Researcher: What is the target, and where is its site?

Modeller: It is a phage gp6-like head-tail connector protein from Clostridium perfringens. The site is a mostly helical surface mixing hydrophobic and polar side chains, faced by helices 2 and 3 of a 68-residue minibinder. All structures and outcomes here are computed, not measured.

Researcher: The target sequence is: MISLEEVKSFLRLDDDLDDNYIETILIPSAIGFVTNYTGLSREQLEEKPELKSAMLLTCSMLYDNRDGMLSSQFRISPVLKSILDLHSIVTIA

The starting binder is: PSAATRRVLRFLRENPKPSAADFLRHANDAVEETGSDDEADTKLFAELNKLISRGDYDEVERIVEALS

Modelled complex:
Amino acid sequence: MISLEEVKSFLRLDDDLDDNYIETILIPSAIGFVTNYTGLSREQLEEKPELKSAMLLTCSMLYDNRDGMLSSQFRISPVLKSILDLHSIVTIA
Amino acid sequence: PSAATRRVLRFLRENPKPSAADFLRHANDAVEETGSDDEADTKLFAELNKLISRGDYDEVERIVEALS
């Protein structure tokens, strides 16, 4: 899956002030968001390297809005939406 | 091409084999900085993310040249 170090590298963090927050909140939330959006299992996500970058971008969005996460909606990045849409299990068929 | 797409193409010319993380950060920043919400741009970036994530840099290069 994604690691603390990968998330810190993506966010360009060079200290450990948010390590616990990243491990306990951001990473689980990003996994949950991507799995809920796509309908894929955690195992299926691990088989798709392009979704690793999507999870990292999700972490960035949540990190940027960490004070605002309690409000109504964070806005999904159009880039992230397009990535997730490519891999979503469409149930309409 | 849009301003967001031009920024991303420039990045890929300067960094022909980026990590997927670096590419995606730049693509997202380009969209946010230009205010682009053009679906054609973000679908292009999603396809480039897939190619980069899987290491198909030859196809990425062909796309960059075609759009230049």

Does alanine in place of binder Val31 weaken or strengthen the grip?

Modeller: Neither, the predicted grip is essentially unchanged. On helix 2, valine rests against target Pro78 and Val79, whereas alanine only grazes Val79, so that packing seems dispensable. The start remains the running best.

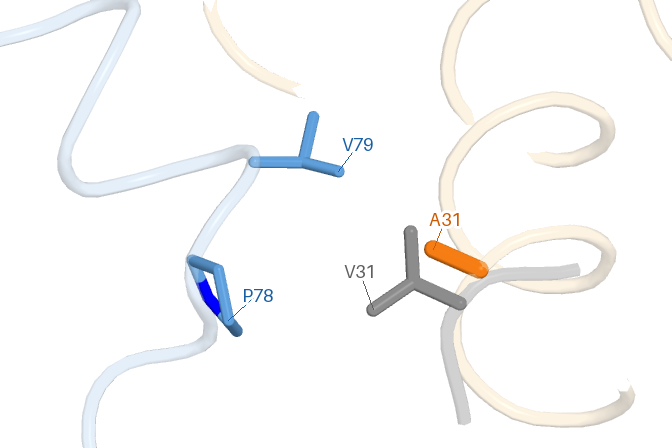
Alanine in place of Val31 near target Pro78 and Val79, with the old side chain gray, the new orange and target residues blue. Only one of the repeated predictions is pictured each time, with dashes for its possible hydrogen bonds; some don't hold up in repeat predictions, and the text doesn't count them.

Researcher: Do valine in place of binder Thr42 and glutamate in place of binder Ser53 do anything to binding?

Modeller: Yes, they are predicted to weaken it. On helix 3, Thr42 hydrogen-bonds to target Ser82, and binder Ser53 meets target Pro49 and Glu50. A lost hydroxyl or charge repulsion could be responsible, but the variant cannot be placed reliably.

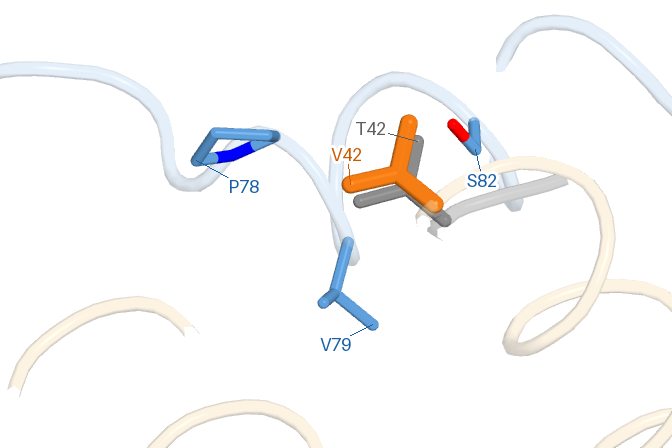
Valine in place of Thr42, beside target Pro78, Val79 and Ser82.

Researcher: Would skipping aspartate in place of binder Ala46 mean missing a better binder?

Modeller: No, predicted binding declines. This helix 3 alanine nestles against target Ser82 and Ile83, where a charge is probably hard to bury, though the variant's placement is uncertain.

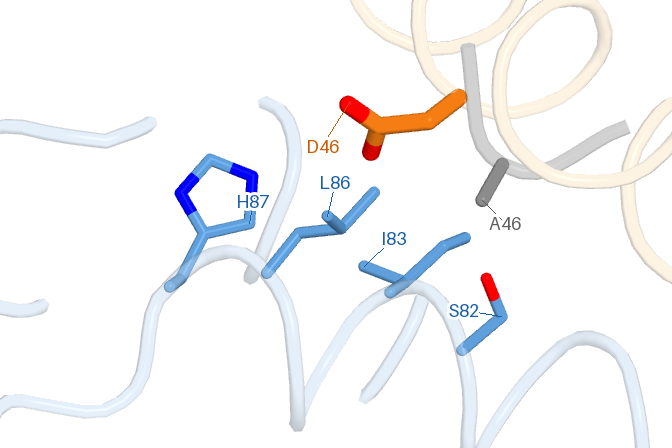
Aspartate in place of Ala46, beside target Ser82, Ile83 and Leu86.

Researcher: Is glutamate in place of binder Ala21 favourable or unfavourable?

Modeller: Neither, it looks neutral in the prediction. This helix 2 position keeps touching target Phe10 and now reaches Leu56, without evident benefit.

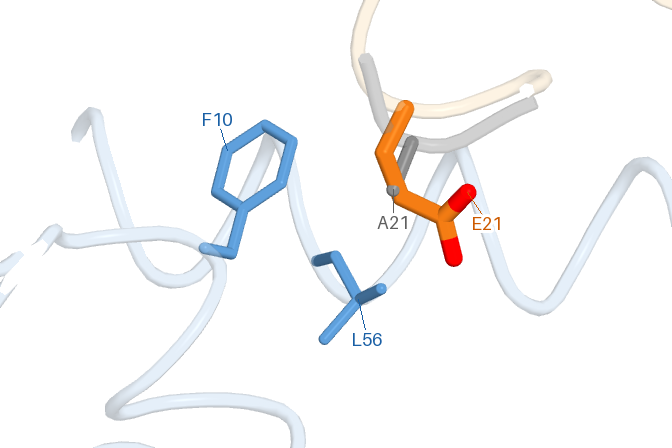
Glutamate in place of Ala21, beside target Phe10 and Leu56.

Researcher: Does isoleucine in place of binder Leu24 loosen or tighten the grip?

Modeller: It tightens the predicted grip and joins the running best. From helix 2, leucine contacts target Ser53, Leu57 and Ile83; isoleucine adds Phe10 and Val79. Branching nearer the backbone seems to suit this hydrophobic patch, although binder Phe45 loses target Val79 and binder Asn49 loses target Ile83.

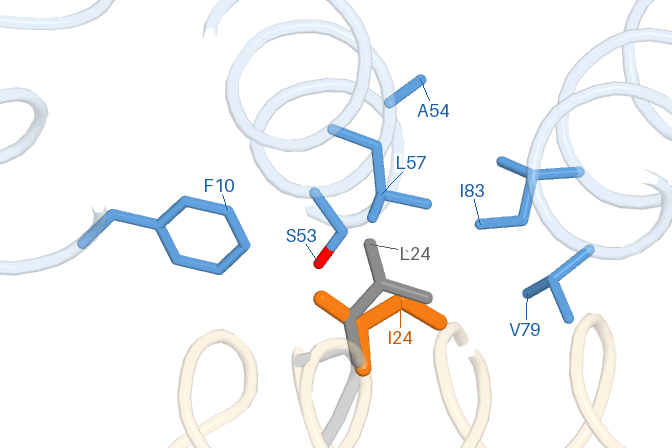
Isoleucine in place of Leu24, among target Phe10, Ser53, Leu57, Val79 and Ile83.

Researcher: Does isoleucine in place of binder Arg25 affect binding at all?

Modeller: Yes, it weakens modelled binding. Both side chains lean from helix 2 onto target Phe10, but only arginine hydrogen-bonds to its backbone, which probably explains the loss.

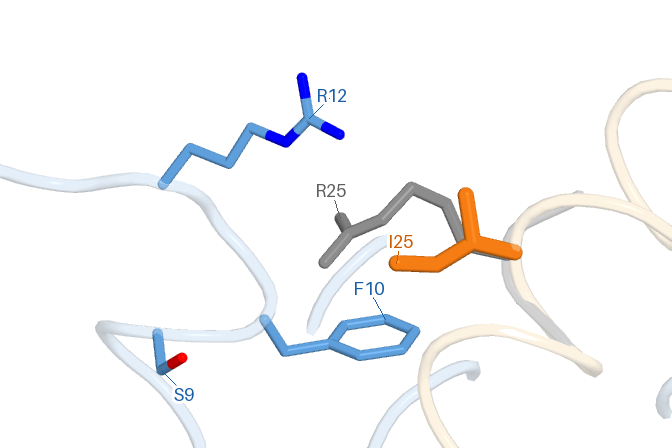
Isoleucine in place of Arg25, beside target Ser9, Phe10 and Arg12.

Researcher: Would I miss a better binder by dropping leucine in place of binder Ala46 with aspartate in place of binder Ser53?

Modeller: No, predicted binding falls sharply. Position 46 loses target Leu86, binder Ile24 loses target Leu57, and target Glu50 loses its hydrogen bond with binder Asn49 and salt bridge with binder Arg54. Crowding by leucine or repulsion between the acids could contribute; this round cannot separate them.

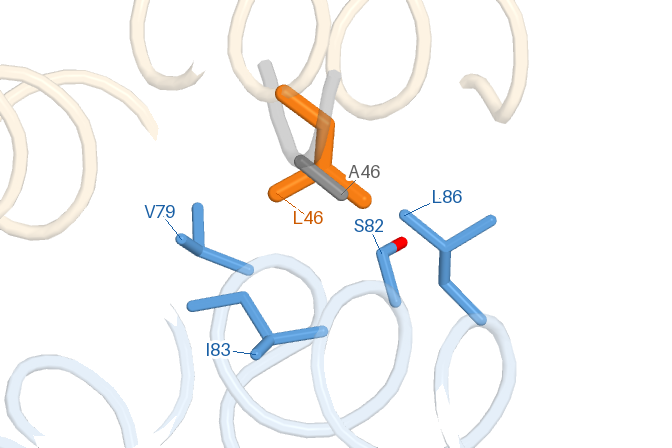
Leucine in place of Ala46, beside target Ser82, Ile83 and Leu86.

Researcher: Are glutamine in place of binder Glu47 and asparagine in place of binder Arg54 favourable or unfavourable?

Modeller: Neither, the pair is predicted to be neutral. Helix 3 contacts with target Leu86 and Pro49 fade, and the salt bridge to target Glu50 disappears, suggesting it is not essential.

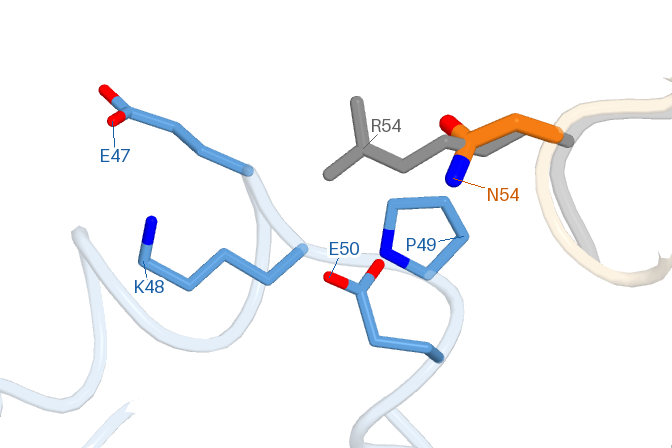
Asparagine in place of Arg54, beside target Lys48, Pro49 and Glu50.

Researcher: Do phenylalanine in place of binder Ala21 and methionine in place of binder Ile24 weaken or strengthen the grip?

Modeller: They greatly weaken the predicted grip. The new ring lies against target Phe10 and Leu56, while position 24 loses Phe10. The ring may crowd the patch, or flexible methionine may fit it poorly.

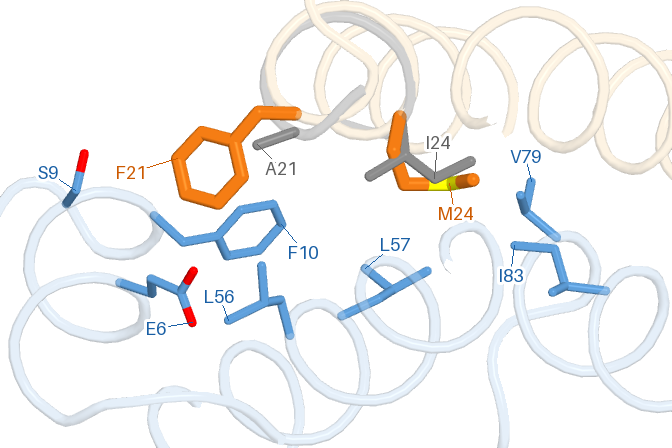
Phenylalanine in place of Ala21 and methionine in place of Ile24, near target Phe10, Leu56 and Leu57.

Researcher: Does histidine in place of both binder Asn28 and Asn49 change binding?

Modeller: Yes, computed binding weakens. His28, on helix 2, keeps the hydrogen bond to target Ser77. His49, on helix 3, keeps the one to target Ser53 but loses that to the Glu50 backbone. Binder Ile24 also loses target Val79, so the larger rings may shift the fit.

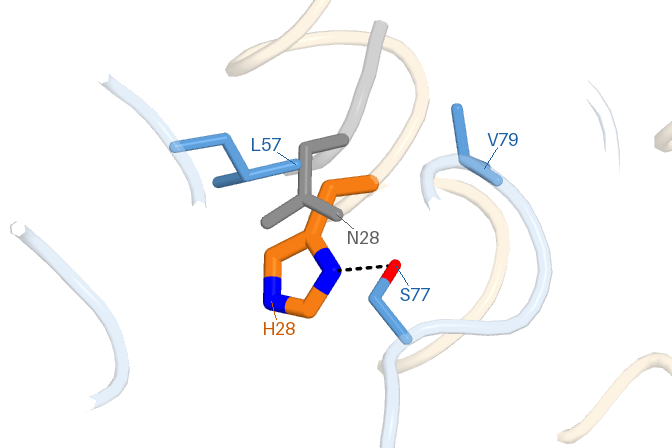
Histidine in place of Asn28, beside target Leu57, Ser77 and Val79.

Researcher: If I leave out leucine in place of binder Lys50, do I miss a better binder?

Modeller: No, it is expected to bind about the same. Either side chain rests against target Glu50 from helix 3, so the lysine's charge seems to add little. The running best keeps lysine.

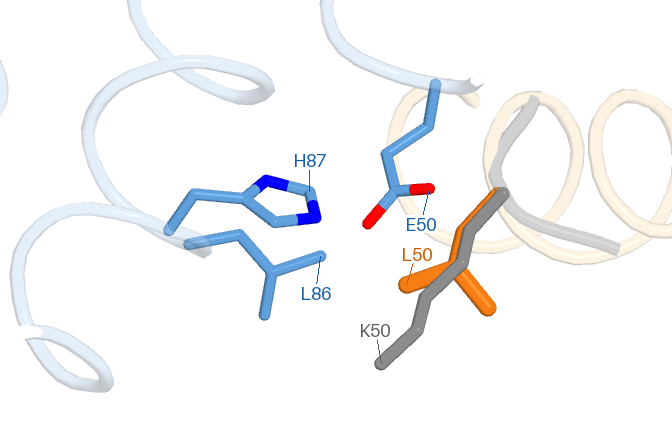
Leucine in place of Lys50, near target Glu50, Leu86 and His87.

Researcher: Are leucine in place of binder Ile24 and threonine in place of binder Val31 favourable or unfavourable?

Modeller: Unfavourable, by prediction. Position 24 gives up target Phe10 and Val79, and position 31 gives up target Pro78. This fits the earlier preference for isoleucine, though threonine may contribute.

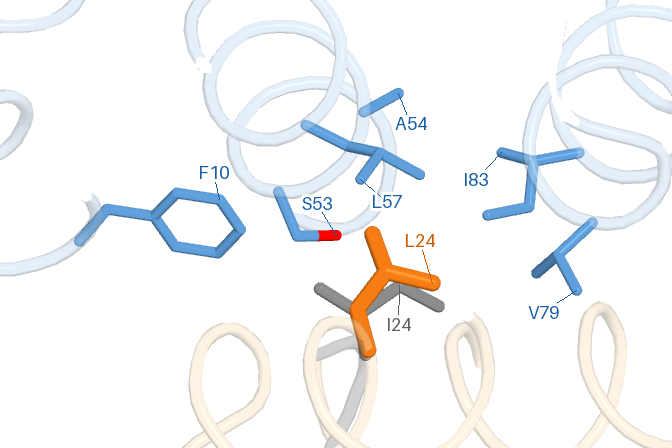
Leucine in place of Ile24, among target Phe10, Leu57, Val79 and Ile83.

Researcher: Do phenylalanine in place of binder His26 and arginine in place of binder Lys43 loosen or tighten the grip?

Modeller: They tighten the modelled grip, and both enter the running best. Position 26, on helix 2, has no lasting target contact either way. On helix 3, lysine brushes target Ser82, and arginine brushes Leu86 as well. These contacts do not explain the gain.

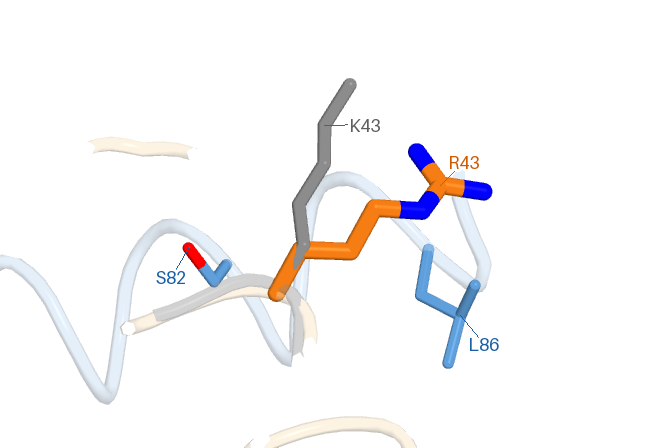
Arginine in place of Lys43, near target Ser82 and Leu86.

Researcher: Do arginine in place of binder Glu47 and leucine in place of binder Lys50 do anything to binding?

Modeller: Yes, they strengthen predicted binding, and both are carried forward. Position 50 still meets target Glu50, position 47 eases away from target Leu86, and binder Asp37 loses target Pro78, so the contacts offer no clear reason. Leu50 alone is neutral in an earlier round, which hints at Arg47 or the combination.

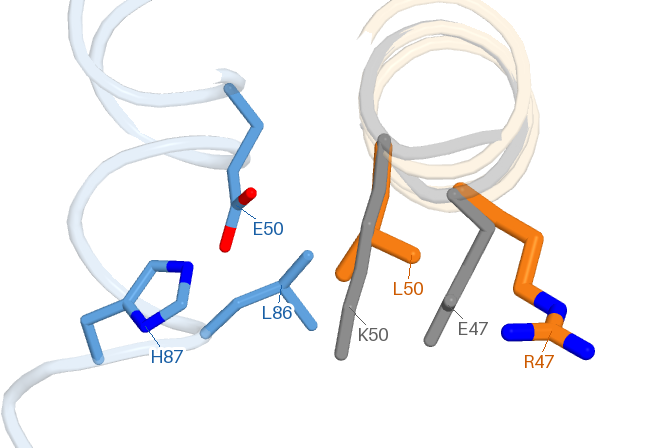
Arginine in place of Glu47 and leucine in place of Lys50, near target Glu50, Leu86 and His87.

Researcher: Would dropping tryptophan in place of binder Asn28 with tyrosine in place of binder Arg43 cost me a better binder?

Modeller: No, predicted binding declines steeply. Tryptophan reaches target Met61 and tyrosine settles on target Leu86, but the hydrogen bond to target Ser77 goes, as does one from binder Arg25 to the backbone of target Ser9. Extra bulk apparently cannot make up for them.

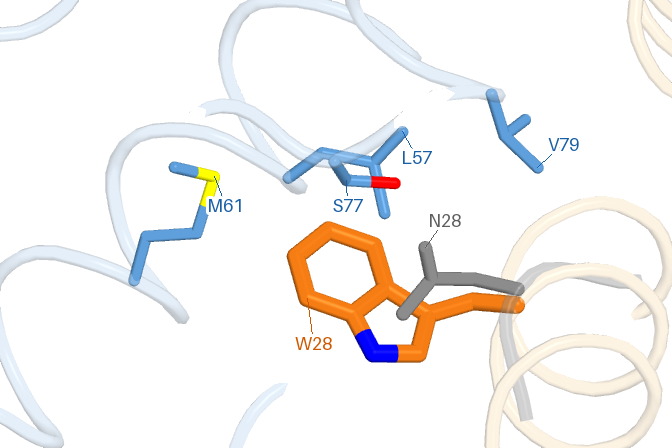
Tryptophan in place of Asn28, beside target Leu57, Met61 and Ser77.

Researcher: Are methionine in place of binder Arg25 and aspartate in place of binder Asn28 favourable or unfavourable?

Modeller: Unfavourable in the prediction. Methionine avoids the like charge of target Arg12 but forfeits hydrogen bonds to the backbone of target Ser9 and Phe10, echoing isoleucine there. Aspartate still bonds to target Ser77, though its charge beside Leu57 may also cost something.

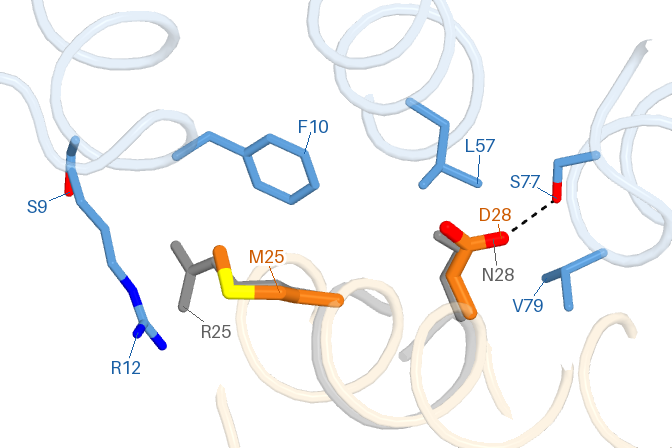
Methionine in place of Arg25 and aspartate in place of Asn28, near target Ser9, Phe10, Arg12, Leu57 and Ser77.

Researcher: Which design is best overall?

Modeller: The one carrying Ile24, Phe26, Arg43, Arg47 and Leu50. It is predicted to bind far better than the start, with a confidently modelled interface. Its sequence is: PSAATRRVLRFLRENPKPSAADFIRFANDAVEETGSDDEADTRLFARLNLLISRGDYDEVERIVEALS

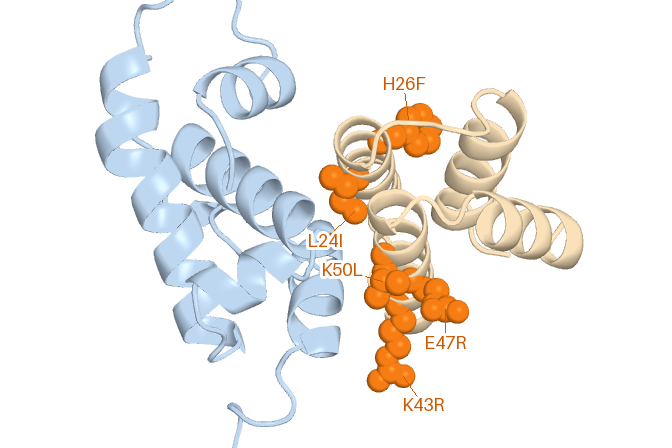
The final complex, with the target pale blue, the binder pale orange and side chains that differ from the start as orange spheres.

Researcher: What does this target want from a binder?

Modeller: On helix 2, the predictions favour isoleucine at 24, spanning target Phe10, Leu57, Val79 and Ile83. They favour flanking it with arginine at 25, bonding to the target backbone, and asparagine at 28, bonding to target Ser77.

On helix 3, they favour a small alanine at 46, with Thr42 bonding to target Ser82, Asn49 bonding to target Glu50 and Ser53, and uncharged serine at binder position 53. The evidence for 28, 42, 49 and 53 comes only from paired mutations, as do the unexplained gains around the periphery.

They disfavour acid at 46, a hydrophobic replacement at 25, and combinations putting bulky rings at 21, 28 or 49, leucine at 46, or acid facing target Glu50.